Biochemist: The target is bacterial guanylate kinase: MPENPSSLFIVLAGPAGSGKSTLCDRMVAEDPSFSRVVTTTTRPPRPGEVHGVHYHFFSPDEFERRVAAGEFLEWAQVHGKDRGRQYGTLAASVLDPIKAGRNLIMSVDVQGVESFRRAAQTNPLLARHMATVFIVVDHERLVARMRERAQDNEAEIAGRMKTAERELREAHKFDYRIQSRTRDEDFAALQAIIAQVRAKRG

The starting nanobody, numbered sequentially, is: QVQLVESGGGLVQAGGSLRLSCAASGFFIHDQYNAWYRQAPGKEREWVAAILAYGGTTKYADSVKGRFTISRDNAKNTVYLQMNSLKPEDTAVYYCYVDRREDYWGQGTQVTVSA

The predicted pose of the binder on its target:
């Protein structure tokens, strides 16, 4: 199929408690043209999980063969774990849907976004279709959300806030930023960014 | 510190109901595979129910389908198992499980269903 220049791979990031995963879920639920990226793991499927839907479930040998063949955009073994705890994103899992005219969205941490940026340096199709979006949350709002959600004590919240502050310093590296307000306002902002990206890239 | 804490177990007569809770701290449970497992004396731990990471789809073992309901309250960072129409064969220690790149297990809560 011919490349659809309006197809997008949205990479959404933000500190823990920013609501990035909720926005990702809502986009997929409300727009049939958007799908989640299906990533790859070497762990066995848990009950109810389906290959090709929740993950691509590979043997460690198959995973490592594809790593050696350069087929992953990013991959890692979980620190301190064996070959049965490897994760990655196949290039085909992003690029094939894009070529078929679909849109993709995923939420990742800032390290994962950096991995995709590096991949885009050597993959022009990825660079052309990828847009990075960061959810900016002010300190007081983020603390309030953490208190509302978690059973955590104040020391745990303070520790997570230090991590969040480090992540917020990365916001300038993203193509677009959402200043978080309500869930509905944040979703409308995401939709506006998508329209803006499409108008700019034609 | 990552922790899963179960509560709500106890002794109940056959046909009765219990609601188990699993409160998570140190991480958010939304976006994760959340499940309940159980282990009867002398048996292997068996899967009971799950909420899948994407879309919030729920799945159940055949032995509990129609009687048990798994749910998640993201605001409270808590997973529940509503157990109705309990049978003596449901007697077990029930464990909360989360897959967040690693296996996380709760300490377990005893459910005993008397005839």
């Amino acid at each position: 199929m011919p490349e659809n220049p309006s197809s997008l791979f949205i990479v959404l990031a933000g500190p823990a408690g920013s609501g990035k995963s909720t926005l990702c879920d809502r986009m997929v639920a409300e727009d049939p043209s958007f799908s989640r990226v299906v990533t790859t793991t070497t762990r066995p499927p848990r009950p109810g999980e389906v290959h090709g839907v929740h993950y691509h479930f590979f043997s460690p040998d198959e995973f490592e063969r594809r790593v050696a063949a350069g087929e992953f955009l990013e991959w890692a073994q979980v620190h301190g774990k064996d070959r049965g705890r490897q994760y990655g994103t196949l290039a085909a899992s992003v690029l094939d849907p894009i070529k078929a005219g679909r849109n993709l969205i995923m939420s990742v941490d800032v390290q994962g976004v950096e991995s995709f940026r590096r991949a885009a340096q050597t993959n022009p199709l990825l660079a052309r279709h990828m847009a990075t979006v960061f959810i900016v949350v002010d300190h007081e709002r983020l603390v309030a959300r953490m208190r509302e959600r978690a059973q955590d004590n104040e020391a745990e919240i303070a520790g997570r806030m230090k991590t969040a502050e480090r992540e917020l310093r990365e916001a300038h590296k993203f193509d677009y930023r959402i200043q978080s307000r309500t869930r509905d306002e944040d979703f409308a902002a995401l939709q506006a960014i998508i329209a803006q990206v499409r108008a700019k890239r034609g | 510190q990552v922790q899963l804490v179960e509560s709500g177990g106890g002794l109940v007569q056959a046909g009765g109901s219990l609601r188990l809770s699993c409160a998570a701290s140190g991480f958010f449970i939304h976006d994760q595979y959340n499940a309940w497992y159980r282990q009867a004396p002398g048996k292997e731990r068996e899967w009971v129910a799950a909420i899948l990471a994407y879309g919030g789809t729920t799945k159940y073992a055949d032995s509990v389908k129609g009687r048990f309901t798994i749910s998640r309250d993201n605001a409270k960072n808590t997973v529940y198992l509503q157990m109705n129409s309990l049978k003596p064969e449901d007697t077990a220690v029930y464990y909360c499980y989360v897959d967040r790149r690693e296996d996380y297990w709760g300490q377990g809560t005893q459910v005993t269903v008397s005839a």

Structural biologist: All structures and binding effects here are computed rather than measured.

Biochemist: Do the binder replacements Gly55Asp and Glu102Ile favour or disfavour predicted binding?

Structural biologist: They are predicted to disfavour it strongly. Gly55 in CDR2 only grazes the target's Arg36, while Glu102 in CDR3 rests against its Lys81. Removing a negative charge beside that lysine may hurt, but this design has no reliable pose to check.

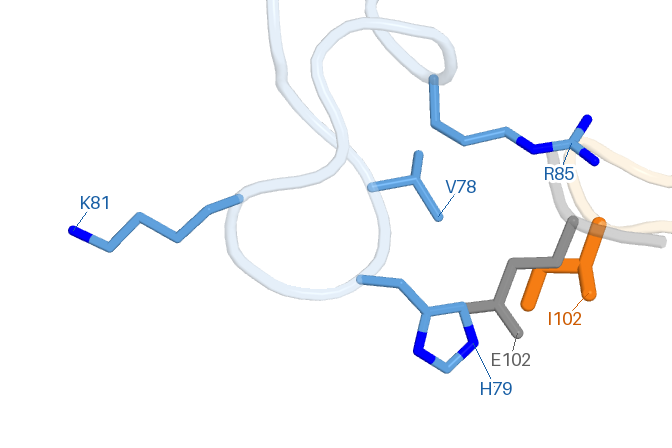
Glu102Ile near the target's Val78, Lys81 and Arg85, with the old side chain gray, the new one orange and target residues blue. Here and below, any dashes link polar atoms that lie close in one sampled model; the discussion ignores those that don't recur across predictions.

Biochemist: Would Phe28Asn with Arg101Gly be expected to raise or lower binding?

Structural biologist: They are predicted to lower it greatly. Phe28 in CDR1 lies against the target's Ala16 and Arg149. Arg101 in CDR3 contacts the target's Val78, and its backbone hydrogen-bonds to Arg85. The smaller residues may surrender that packing, though their placement is uncertain.

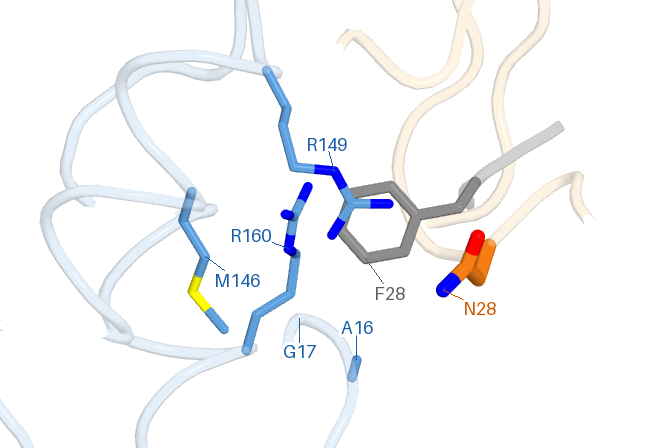
Phe28Asn with the target's Ala16, Gly17, Arg149 and Arg160.

Biochemist: What's the likely effect of Gly26Gln, Asp99Glu and Asp103Asn?

Structural biologist: A large loss in predicted binding. Gln26 in CDR1 gains a hydrogen bond to the target's Glu156, and Glu99 in CDR3 keeps the salt bridges to its Arg43, Arg46 and Arg85. However, neutral Asn103 trades bridges to Arg46 and Arg85 for a hydrogen bond to Arg85. That lost charge is a plausible cause.

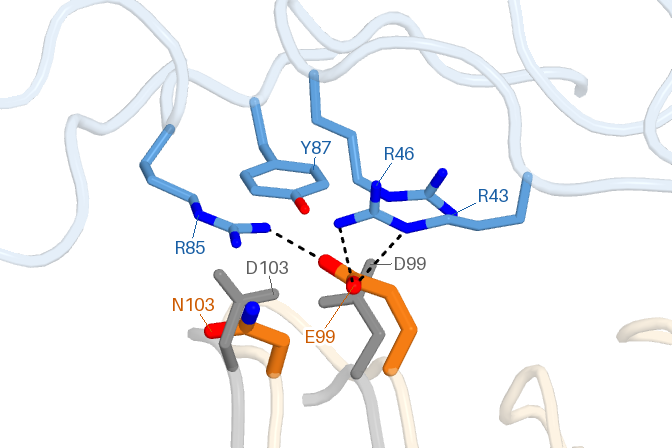
Asp99Glu and Asp103Asn with the target's Arg43, Arg46 and Arg85.

Biochemist: With Phe28Tyr, Asp99Pro and Asp103Glu, is the binder expected to hold on as well?

Structural biologist: No, it is predicted to hold on less well. The pose shifts, and Tyr28 packs against the target's Gly17 and hydrogen-bonds to its backbone. Pro99 still touches the target's Arg43 but cannot form salt bridges, and Glu103 bridges only to Arg46. The arginine cluster loses much of its pairing, which may explain the drop.

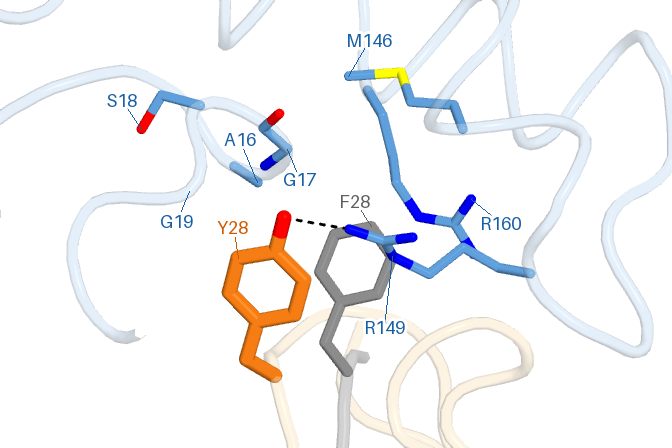
Phe28Tyr with the target's Ala16, Gly17, Arg149 and Arg160.

Biochemist: Is it predicted to bind better with Asp31Glu and Leu52Phe?

Structural biologist: No, far worse in the prediction, with no dependable pose. In the baseline, Asp31 in CDR1 hydrogen-bonds to the target's Ser21, close to the like-charged Asp25. Leu52 in CDR2 fits against the target's Gly48 and His54. Both replacements are larger, so crowding is possible.

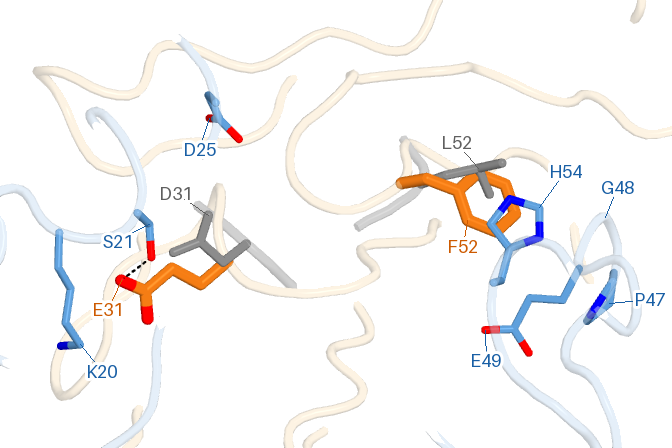
Leu52Phe and Asp31Glu with the target's Ser21, Asp25, Gly48 and His54.

Biochemist: Do Tyr33Asn and Asp99Glu favour or disfavour modelled binding?

Structural biologist: They heavily disfavour predicted binding, leaving no credible pose. Tyr33 in CDR1 lies against the target's Arg46, Pro47 and Glu49, and hydrogen-bonds to the Pro47 backbone. Glu99 keeps its salt bridges in an earlier design, so I suspect the missing ring more.

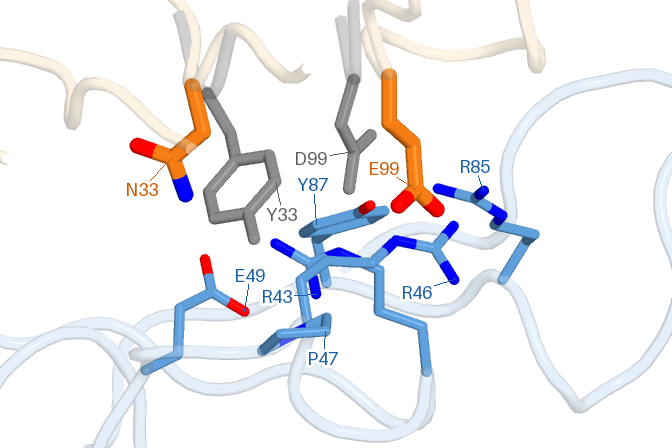
Asp99Glu and Tyr33Asn laid onto the baseline pose, with the target's Arg43, Arg46, Pro47 and Arg85.

Biochemist: Are Leu52Gly, Tyr54Phe and Arg101Gly predicted to raise or lower binding?

Structural biologist: They are expected to lower it sharply. The binder's Tyr54 rests on the target's Arg36, and phenylalanine retains the ring. The glycines, however, remove side chains that meet the target's Gly48, His54 and Val78, and may loosen both loops. No convincing pose emerges to test this.

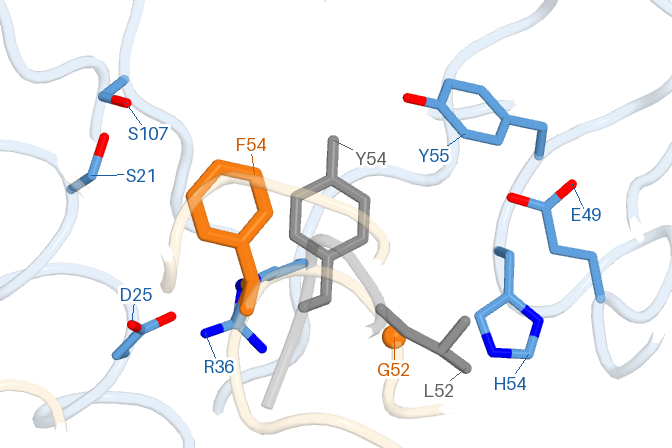
Tyr54Phe and Leu52Gly with the target's Arg36, Glu49, His54 and Tyr55.

Biochemist: What's the likely effect of His30Asp and Glu102Asp?

Structural biologist: A gain in predicted binding, and this becomes the baseline. Asp102 keeps the contact with the target's Lys81 and adds a salt bridge, perhaps because the shorter side chain positions its charge better. Position 30 in CDR1 only brushes the target either way. The binder's Gly55 also gains a backbone hydrogen bond to the target's Asp25.

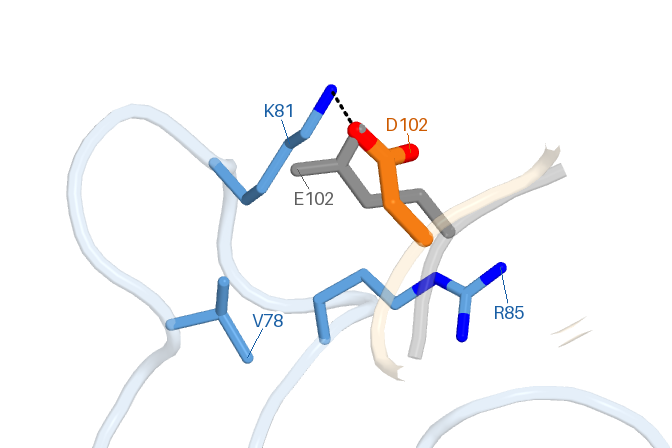
Glu102Asp with the target's Val78, Lys81 and Arg85.

Biochemist: Is a design with Tyr33Ser and Tyr97Val expected to hold on as well?

Structural biologist: No, its predicted hold is much weaker, and its pose is unresolved. Both tyrosines lie against the target's Arg46, and Tyr97 in CDR3 also hydrogen-bonds to it. Aromatic rings pack well against arginine, and these small residues probably cannot substitute.

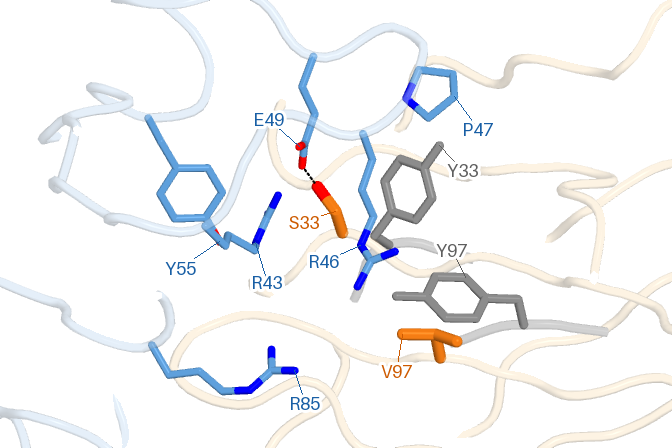
Tyr33Ser and Tyr97Val with the target's Arg46, Pro47 and Glu49.

Biochemist: Is it expected to bind better with Tyr33Arg, Gly56Ile and Asp103Gly?

Structural biologist: No, it is predicted to be far worse, without a trustworthy pose. Gly56 in CDR2 scarcely meets the target's Asp25. Arg33 would put positive charge beside the target's Arg46, just as Gly103 removes the bridges to Arg46 and Arg85, so repulsion may contribute.

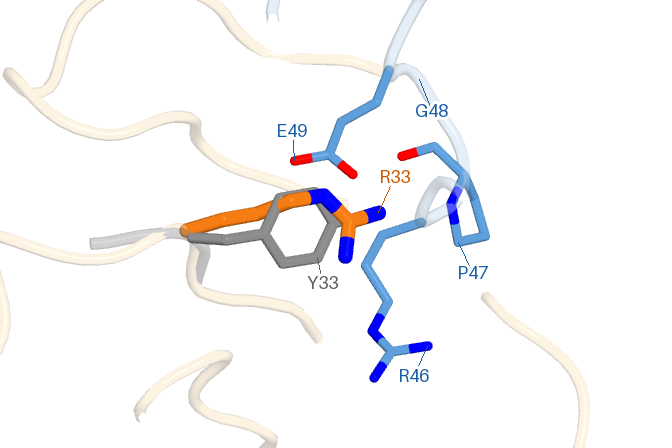
Tyr33Arg laid onto the baseline pose, with the target's Arg46, Pro47 and Glu49.

Biochemist: Do Phe28Trp, Leu52Tyr and Asp102Leu favour or disfavour predicted binding?

Structural biologist: They are computed to disfavour it strongly. Leucine cannot keep the salt bridge to the target's Lys81. The larger rings may also fit poorly where Phe28 meets the target's Ala16 and Gly17, and Leu52 its Gly48 and His54. The pose is too uncertain to say.

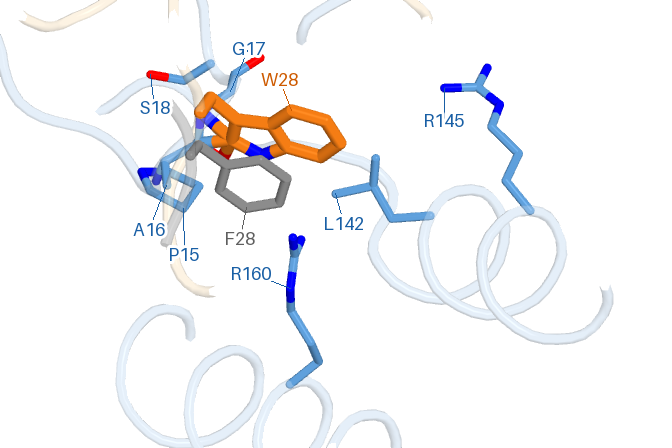
Phe28Trp with the target's Ala16, Gly17 and Arg160.

Biochemist: Would Asn34Met, Tyr54Phe and Arg101Glu be expected to raise or lower binding?

Structural biologist: They are predicted to raise it, and all three join the baseline. Position 34 in CDR1 has no steady target contact before or after. Phe54 loses hydrogen bonds to the backbone of the target's Val53 and His54, but stays on Arg36 and meets Tyr55. Glu101 still touches the target's Val78, and its charge may suit the basic surroundings. The binder's Asp30 also gains a bridge to the target's Arg149. No single replacement can take the credit.

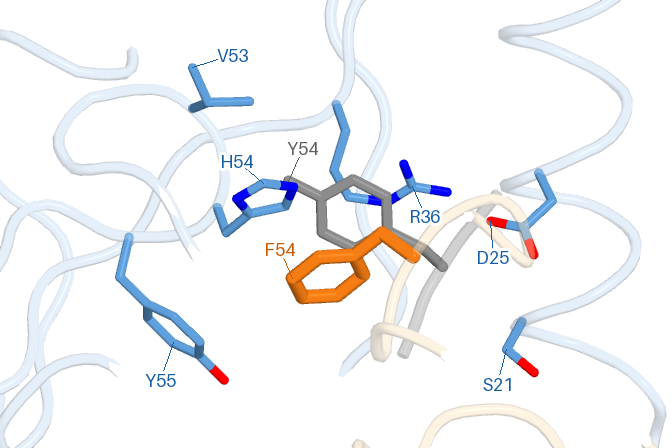
Tyr54Phe with the target's Arg36, Val53, His54 and Tyr55.

Biochemist: What's the likely effect of Phe28His, Tyr33Trp and Gly55Asn?

Structural biologist: A steep predicted loss, with no reliable pose. Phe28 now nestles among the target's Ala16, Gly17, Met146, Arg149 and Arg160, where histidine offers less packing surface and no negative charge. Trp33 lacks tyrosine's hydroxyl, and Asn55 could disturb the backbone bond to the target's Asp25. Any of these might matter.

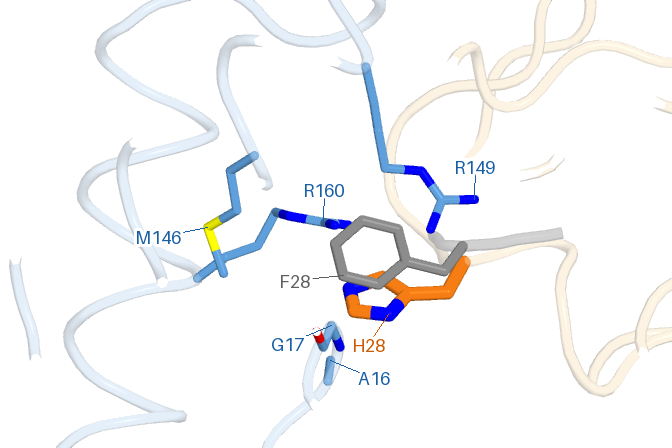
Phe28His laid onto the baseline pose, with the target's Ala16, Met146, Arg149 and Arg160.

Biochemist: With Phe28Glu, Ile29Trp and Ala53Ile, is it expected to hold on as well?

Structural biologist: Yes, and even better by prediction, so this becomes the baseline. Glu28 gives up some packing but forms salt bridges with the target's Arg149 and Arg160, while the binder's Asp30 loses its bridge to Arg149. Ile53 in CDR2 reaches the target's His54 and Tyr55, where alanine has no steady contact. Trp29 makes no lasting target contact. The charge pairing and new packing may both help.

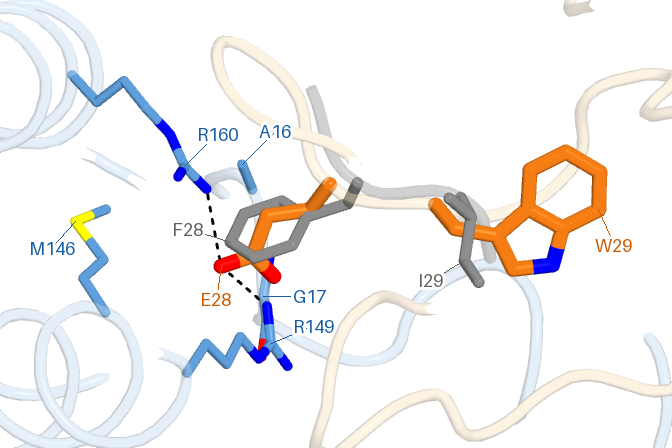
Phe28Glu and Ile29Trp with the target's Ala16, Arg149 and Arg160.

Biochemist: Is it predicted to bind better with Gly55Arg, Asp102Gln and Asp103Tyr?

Structural biologist: No, far worse in the model, and the pose is uncertain. Gly55 bonds to the target's Asp25 through its backbone, which a bulky arginine might displace. Gln102 and Tyr103 remove the charges that pair with the target's Lys81, Arg46 and Arg85.

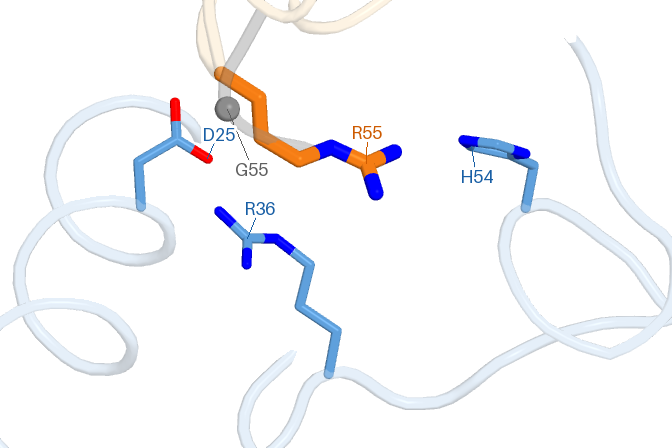
Gly55Arg laid onto the baseline pose, with the target's Asp25, Arg36 and His54.

Biochemist: Which design is best overall?

Structural biologist: The one combining Phe28Glu, Ile29Trp, His30Asp, Asn34Met, Ala53Ile, Tyr54Phe, Arg101Glu and Glu102Asp. It has a confidently modelled interface and far better predicted binding than the start: QVQLVESGGGLVQAGGSLRLSCAASGFEWDDQYMAWYRQAPGKEREWVAAILIFGGTTKYADSVKGRFTISRDNAKNTVYLQMNSLKPEDTAVYYCYVDREDDYWGQGTQVTVSA

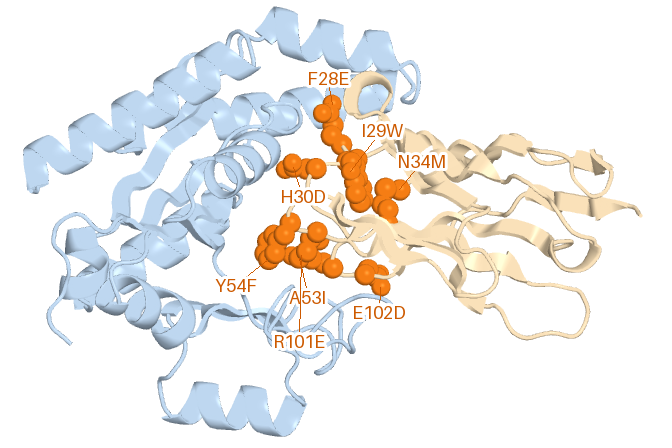
The final complex, target pale blue and binder pale orange, with side chains that differ from the start as orange spheres.

Biochemist: What does this target want from a binder?

Structural biologist: The predictions favour acidic side chains facing its basic residues. In CDR3, Asp99 and Asp103 pair with the target's Arg43, Arg46 and Arg85 cluster, and Asp102 with its Lys81. In CDR1, Glu28 pairs with the target's Arg149 and Arg160, and Asp30 with its Lys20.

They also favour tyrosines at binder positions 33 and 97 against the target's Arg46. In CDR2, hydrophobic Leu52, Ile53 and Phe54 cover the target's Gly48, His54, Tyr55 and Arg36, with glycine beside them at binder position 55.

They argue against neutralising binder positions 99, 102 or 103, resizing Leu52, or replacing Tyr33 or Gly55. Because every design changes several residues together, each individual preference remains an inference.